Editing a minibinder against glutathione transferase

Target, glutathione transferase: MQVFFSPASPYVRKVMVMAHETGQTVEKLSSAASPVERDQTIVAHNPTGKVPTALLPDGSALYDSRAICRWLDAQHAGPKLYPEGDWAVLRREALADGLLDAALLARYETVMRPADKLWPAWLQGQMDKIASSLVAMEQEVSQLTGVDAGTLAIGCALAYLDFRFPDHPWRTDHPRLARWFDDLSERPSFVQTQPTA

Starting binder: QRELSPEARERLLESLLEYLRERAEEYAASEAAGASPPERRAMRRSLRWIARQFLRQAEEGGTPEQREGFRELLEELD

A model of the two together, with the target as the first chain:
């Protein structure tokens, strides 16, 4: 499997982390997509123009990260990251992706938006979504056991906050979640996939 | 990466300070308006994070009044 890759994308990282956890190799394709500049090599395969976009061995394209991660989980014989019938795993992946969606919108509002067009109510709305998502993760932390798509996705979301929101006090506000994440982040899949700008 | 003129930066910071002052008043009234403790904590945390980001910008190129305004907001939201 080849993947259009961005070193700063938490959704790309989710694919790479799950590939690592399942002993699978992913070939990285360079990309230059952003919220205001389309990468036509991606668009040729994925009309949304976003990373990750996978090229499968049969030549077909697959997206988004959730579909790619499910495809990866179907390719190995080991313990499943998406256990059959375990809806809590899917819900936790959605919770993590929802936090990441809000974080990307907040970052783009502060970094890409022309300063005279910044909409503070929009930014507050995104930060509110991050805040309530973190509360939910902290409340569930005793149930975040083992390695599955839900726990790995939550790990990617929290790592993204550390990467792009370094002043965010999520660790001091949610100390149980922080301890859980510190342990998870020691896994080789996280050590070897750290984001770069 | 984007460079703002000093005048554009002051206008941006003033509008953000004005926005945050209004939201801080809403937060202060939110318990009486029926907001739950978790909702109030989320509001406070979001507003504090935004205020810290814009204080940093005000320290880099805002007026002394703007810097003090954001510091006062952070104290009110503490």
């Amino acid at each position: 499997m080849q993947v259009f890759f961005s070193p700063a994308s938490p959704y790309v990282r989710k694919v790479m982390v799950m590939a690592h956890e399942t002993g699978q190799t992913v070939e990285k394709l360079s990309s230059a997509a952003s919220p205001v500049e389309r990468d036509q090599t991606i668009v040729a395969h994925n009309p949304t123009g976003k990373v990750p976009t996978a090229l499968l061995p049969d030549g077909s394209a697959l997206y988004d990260s959730r579909a790619i991660c499910r495809w990866l989980d179907a390719q190995h014989a080991g313990p499943k990251l998406y256990p059959e019938g375990d809806w809590a795993v899917l819900r936790r992946e959605a919770l993590a992706d929802g936090l990441l969606d809000a974080a990307l919108l907040a970052r783009y509002e502060t970094v890409m938006r022309p300063a005279d067009k910044l909409w503070p109510a929009w930014l507050q709305g995104q930060m509110d979504k991050i805040a309530s998502s973190l509360v939910a993760m902290e409340q569930e932390v005793s149930q975040l056991t083992g390695v599955d798509a839900g726990t790995l996705a939550i790990g990617c979301a929290l790592a993204y906050l550390d990467f792009r929101f370094p002043d965010h006090p999520w660790r001091t506000d949610h100390p149980r979640l922080a301890r859980w994440f510190d342990d998870l982040s020691e896994r080789p899949s996280f050590v070897q996939t750290q984001p770069t700008a | 990466q984007r460079e703002l003129s000093p005048e554009a930066r002051e206008r941006l910071l003033e509008s953000l300070l004005e926005y945050l002052r209004e939201r801080a008043e809403e937060y202060a009234a939110s318990e009486a308006a029926g907001a739950s403790p978790p909702e109030r904590r989320a509001m406070r945390r979001s507003l504090r994070w935004i205020a810290r980001q814009f204080l940093r910008q005000a320290e880099e190129g805002g007026t002394p009044e703007q810097r003090e305004g954001f510091r006062e907001l952070l104290e009110e939201l503490d």

All structures and effects on binding described here were computed predictions, not measurements.

The first step compared A42Y, R45H and W49L with the starting binder, and predicted binding was far weaker. Binder W49 had rested against target M127, F165 and H168, while binder R45 had formed a salt bridge with target D173. Binder A42 had only grazed the surface. The variant could not be placed reliably, but leucine may have left a hydrophobic patch underfilled, and mostly neutral histidine would be a poor partner for aspartate. None of the edits was kept.

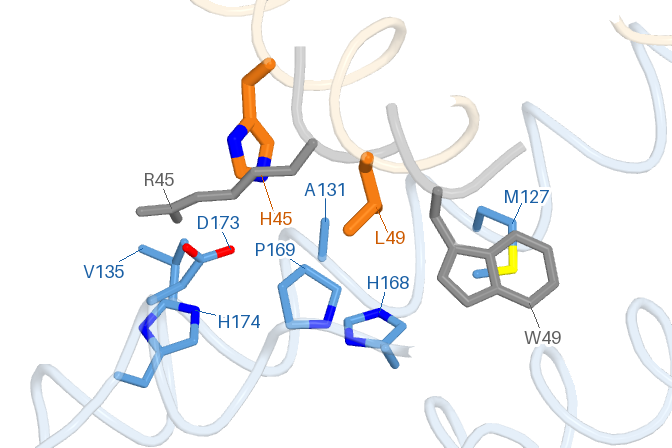
W49L and R45H near target M127, H168 and D173, with old side chains in gray, new ones in orange and target residues in blue. In every panel, a dashed line is a polar contact in that particular model; some don't hold up in repeat predictions, and the text doesn't count them.

Introducing Y19L and R45S lowered the predicted affinity. Y19, on the binder's first helix, had lain against target P120 and A121 and hydrogen-bonded to target Q124. Leucine cannot make that side-chain bond, and serine cannot replace the salt bridge to target D173. No dependable bound arrangement emerged, and either loss could have mattered. The starting design remained the best so far.

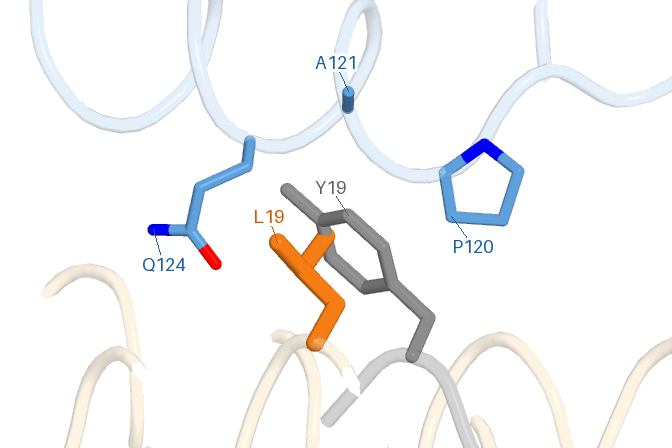
Y19L beside target P120, A121 and Q124.

The S15E variant seemed, in the prediction, to bind about as strongly as the best design so far. Neither side chain at this first-helix position made steady contact with the target, which probably explained why the added charge was tolerated. Some contacts elsewhere slipped, including that of binder R23 with target Q124, at no evident cost. The edit was not carried forward.

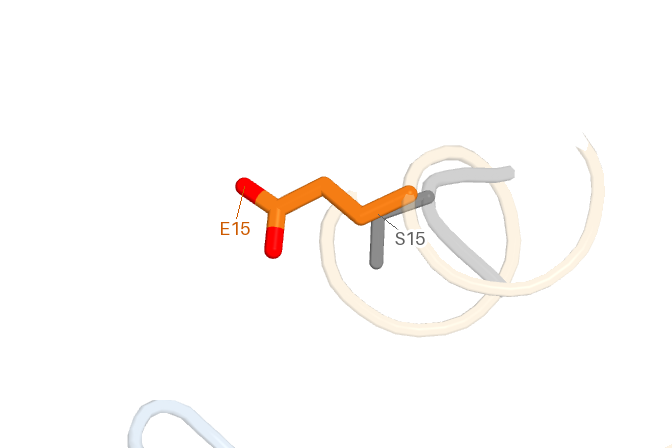
S15E on the binder, with no target residue close enough to be drawn.

With L16D and F54H in place, the binder was expected to bind far worse. Binder L16 had touched target P120, and F54, on the binder's second helix, had touched target L118. Both edits put polar groups where nonpolar surfaces had met, and burying aspartate is especially costly because it must shed water. That was a plausible cause, though the variant gave no trustworthy complex to check. Both edits were dropped.

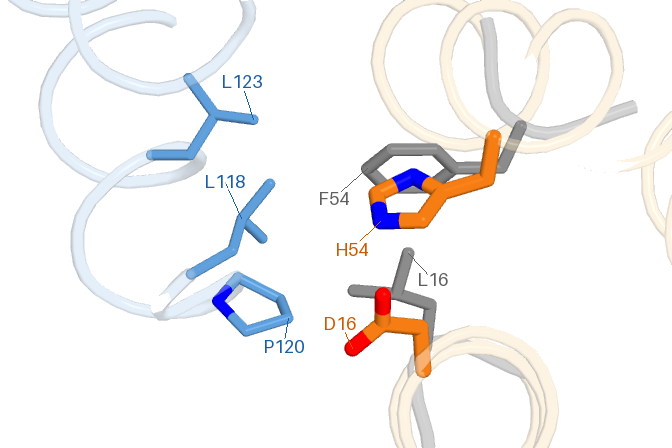
F54H and L16D with target L118, P120 and L123.

Given R2E and L16W, the binder was predicted to bind worse. R2, in the binder's N-terminal loop, had hydrogen-bonded to the backbone of target V111, M112 and R113. Arginine can donate hydrogen bonds to backbone carbonyls, which charged glutamate cannot, and tryptophan might have fitted awkwardly against target P120. The variant's position on the target was uncertain, and neither edit was kept.

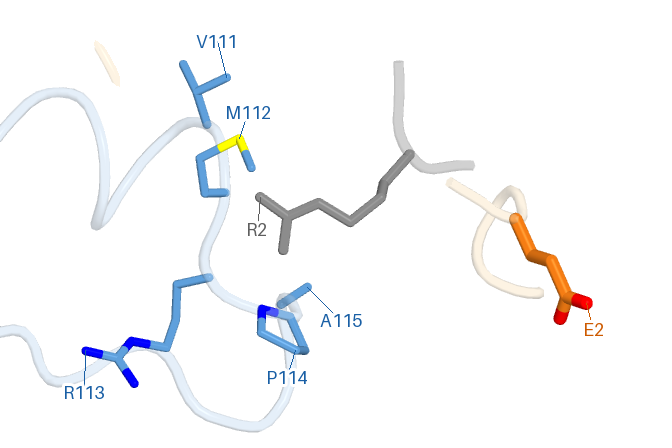
R2E near target V111, M112 and R113, with the variant laid onto the earlier design's pose.

F54W and R56G together made the modelled binding far worse. Glycine removed the side chain that had formed a salt bridge with target D167, and it also tends to destabilize helices. Tryptophan may have been too bulky where binder F54 had met target L118. With no convincing placement of the variant, these explanations could not be separated. The starting design stayed.

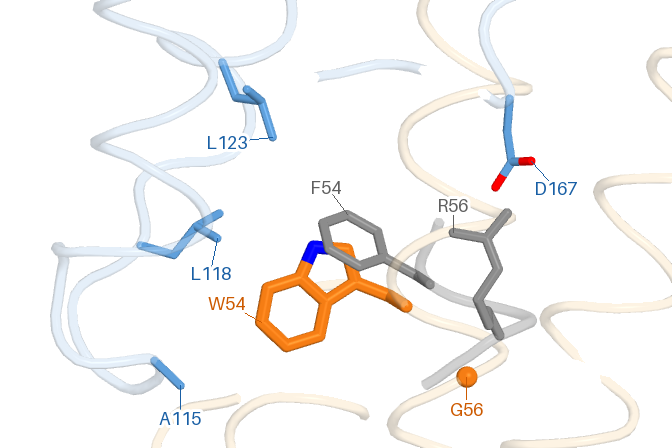
F54W and R56G with target A115, L118, L123 and D167.

I50L, set against the best design so far, gave stronger predicted binding. Both isoleucine and leucine at this second-helix position sat against target L123, Q124 and M127, and elsewhere binder R2 lost its hydrogen bond to the backbone of target M112. The contacts therefore did not explain the gain. Leucine branches farther from the backbone and favors helices more, so it may have settled into the same space more easily. I50L was carried forward.

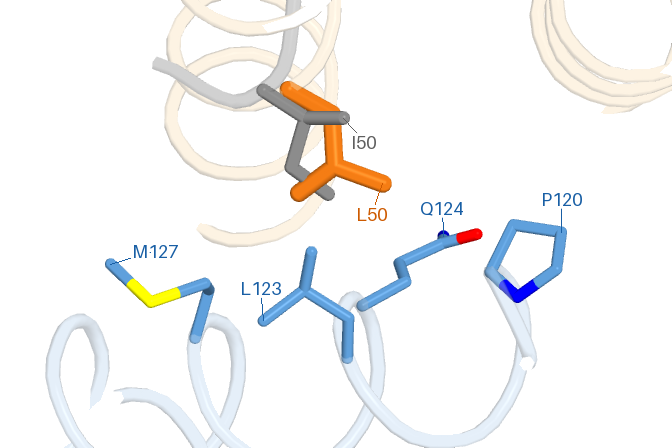
I50L among target P120, L123, Q124 and M127.

Introducing Y19E and R23A into that design sharply lowered its predicted affinity. Binder R23 had only brushed target Q124, whereas binder Y19 had hydrogen-bonded to it and covered target P120 and A121. Trading the ring for a carboxylate looked like the larger disturbance, although the edits were not tested apart and the binding arrangement was unresolved. Both were discarded.

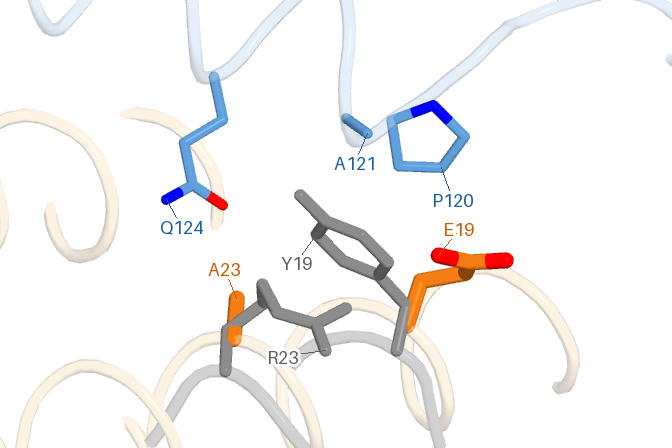
Y19E and R23A beside target P120, A121 and Q124.

The variant with S15E, Y19T and L50M appeared in the prediction to bind far less strongly than the best design so far. It had no reliable bound position. S15E had been neutral on its own earlier, which pointed toward the other edits. Threonine was probably too short to replace binder Y19 at target P120, A121 and Q124, and flexible methionine may have fitted less snugly against target L123 and M127. None was kept.

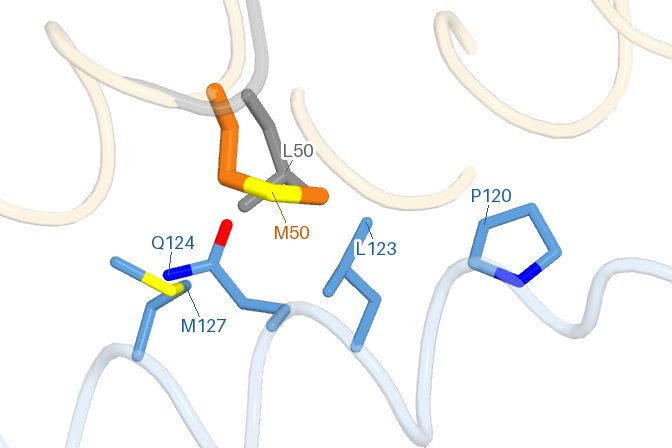
L50M among target P120, L123, Q124 and M127.

With A42R, L50A and R56A in place, the expected binding was far worse. The alanines removed most of the side chain lying against target L123, Q124 and M127, along with the charge paired with target D167. Arginine also added bulk at binder position 42, close to target D128 and A131. The complex was too uncertain to show which mattered most, and all three edits were dropped.

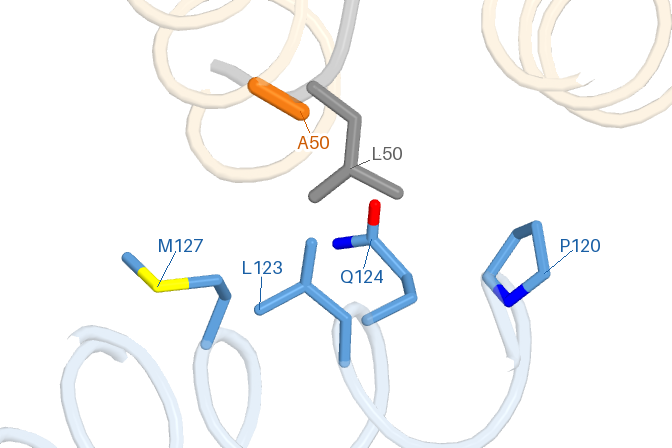
L50A with target P120, L123, Q124 and M127.

When given A51V and Q66N, the binder was predicted to bind far worse. Neither binder A51, on the second helix, nor binder Q66, on the third, had made steady target contact, and the variant could not be positioned with confidence, so the contacts offered no explanation. One possibility was that the larger, beta-branched valine disturbed the binder's own helix packing. The I50L design remained the best so far.

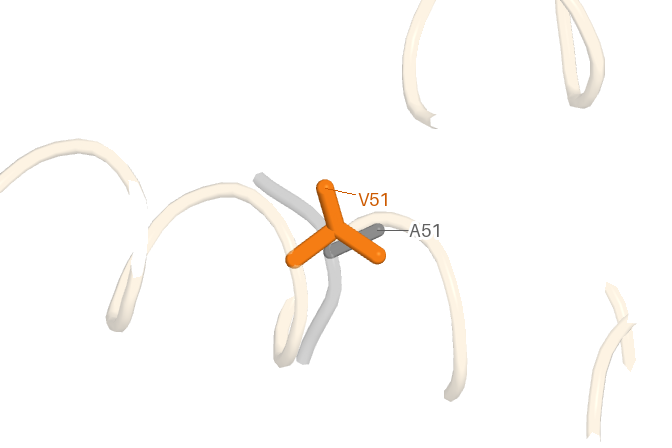
A51V on the binder, with no target residue near enough to be drawn.

L50I and R52I made the computed binding worse. The restored isoleucine at binder position 50 still met target L123, Q124 and M127. Binder R52 had only skimmed target D167 and P169, whereas I52 rested against D167, as binder W49 now did too. Since I50L alone had helped, reversing it was a reasonable suspect, but this step did not isolate either edit. Neither was retained.

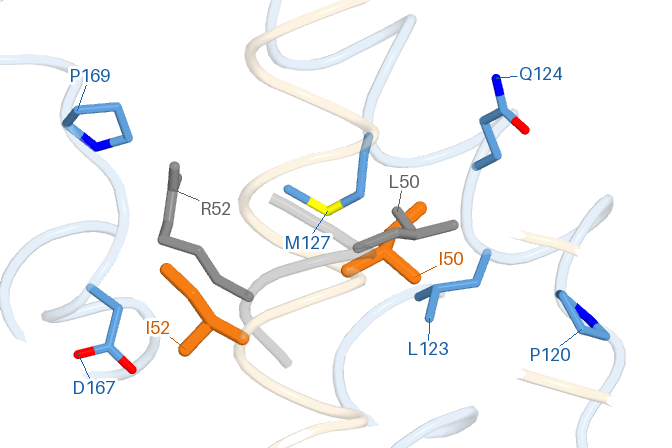
L50I and R52I with target L123, Q124, M127, D167 and P169.

L16Y, P38Q and S46V, compared with the best design so far, gave stronger predicted binding. Binder Y16 kept leucine's contact with target P120, reached target L118 and hydrogen-bonded to the backbone of target A115. A ring tipped with a hydroxyl may have suited this spot in a way that aspartate and tryptophan did not. Binder Q38 touched target V135, where proline had made no steady contact. Binder V46 stayed against target M127 but gave up serine's hydrogen bonds to target M127 and D128.

Elsewhere, binder L12 gained contact with target D116, and binder W49 touched and hydrogen-bonded to target D167. Binder L4, L47 and L50 lost contact with target A115, Q124 and M127, respectively. No single edit could be credited, and all three were carried forward alongside I50L.

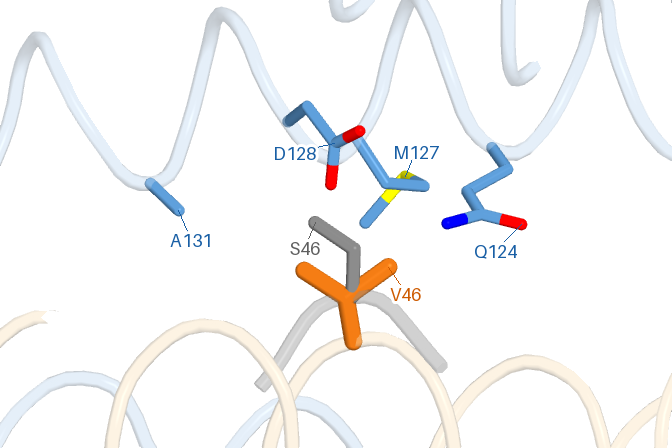
S46V near target Q124, M127, D128 and A131.

Introducing L12R, Y19N and A42P greatly lowered the predicted affinity. Binder L12 had lain against target A115 and D116, and arginine put a long, charged side chain there. Asparagine removed the ring that had covered target P120 and A121, while proline could have kinked the binder's second helix. No credible complex was available to distinguish these effects, and the edits were dropped.

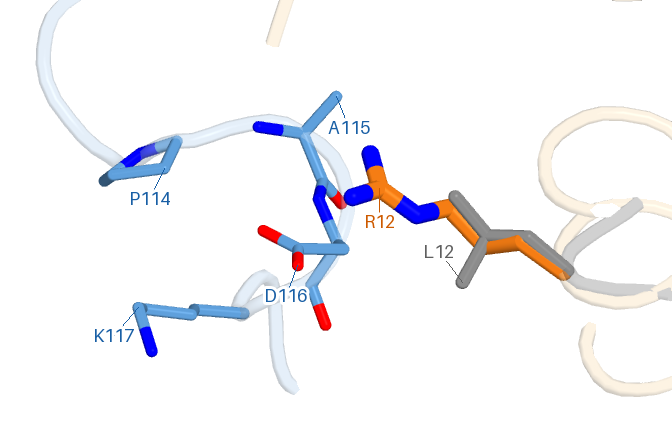
L12R near target P114, A115, D116 and K117, with the variant laid onto the earlier design's pose.

The variant with R45E and V46A seemed, as modelled, to bind far less strongly than the best design so far. Binder E45 touched target A131 and hydrogen-bonded to target H174, but it placed a negative charge beside target D173, where arginine had formed a salt bridge. Binder A46 still met target M127 and also touched target D128, and binder A42 settled against target A131 and S132. Charge repulsion plausibly outweighed these new contacts, though losing valine's bulk may have contributed. Neither edit was kept.

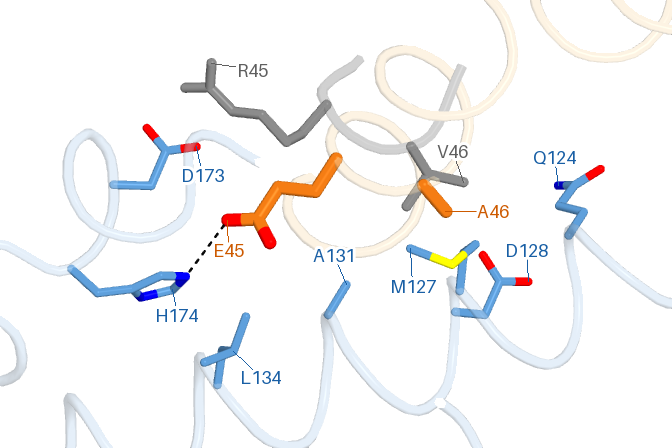
R45E and V46A with target M127, D128, A131, D173 and H174.

With A8E and R52I in place, the binder was expected to bind better. Position 8, on its first helix, made no steady target contact before or after. At binder position 52, a hydrogen bond to the backbone of target D167 gave way to isoleucine resting against that residue. Binder L4 regained contact with target A115, while binder W49 lost its hydrogen bond to target D167. R52I had also appeared in a weaker variant, paired with L50I, so the gain could have come from its new background, an indirect effect of A8E, or both. Both edits were kept.

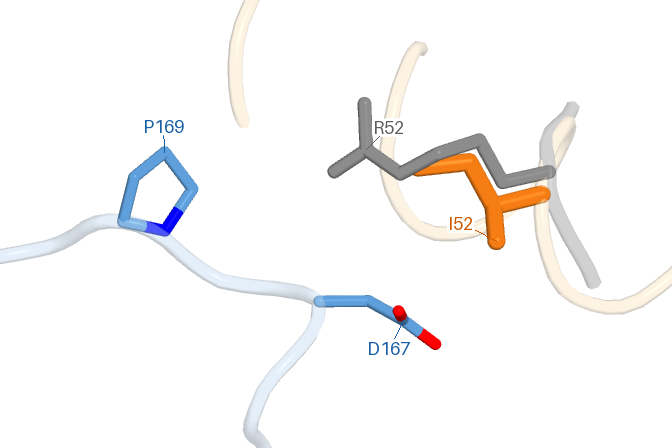
R52I beside target D167 and P169.

The best design overall carried A8E, L16Y, P38Q, S46V, I50L and R52I. It had a confidently modelled interface and was predicted to bind far better than the start.

Final binder: QRELSPEERERLLESYLEYLRERAEEYAASEAAGASPQERRAMRRVLRWLAIQFLRQAEEGGTPEQREGFRELLEELD

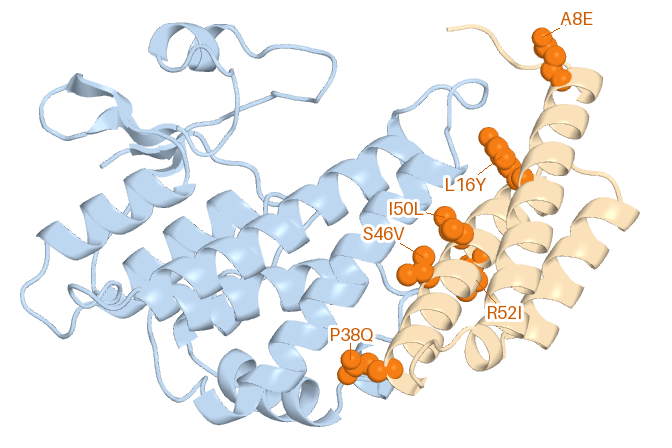
The whole final complex, with the target in pale blue, the binder in pale orange and side chains that differ from the start as orange spheres.

For this target, the predictions favored large nonpolar side chains along target L118, P120, L123, M127 and F165, supplied by binder W49, L50 and F54. Leucine over isoleucine at position 50 was the only gain traced to a single edit. They also favored tyrosines at binder positions 16 and 19, each combining contact with target P120 and a hydrogen bond, to the target's A115 backbone and Q124 respectively. Positive charges at binder R45 and R56 matched target D173 and D167. Binder Q38, V46 and I52 offered further packing, although they were only tested in combination.

The predictions argued against putting a negative charge near target D173, making the nonpolar contacts smaller or charged, and placing glycine or proline in the binder's second helix. Every variant that replaced binder Y19 or R45 fared worse, always with other edits present. Positions without steady target contact also called for care, since S15E was tolerated but A51V with Q66N was strongly disfavored.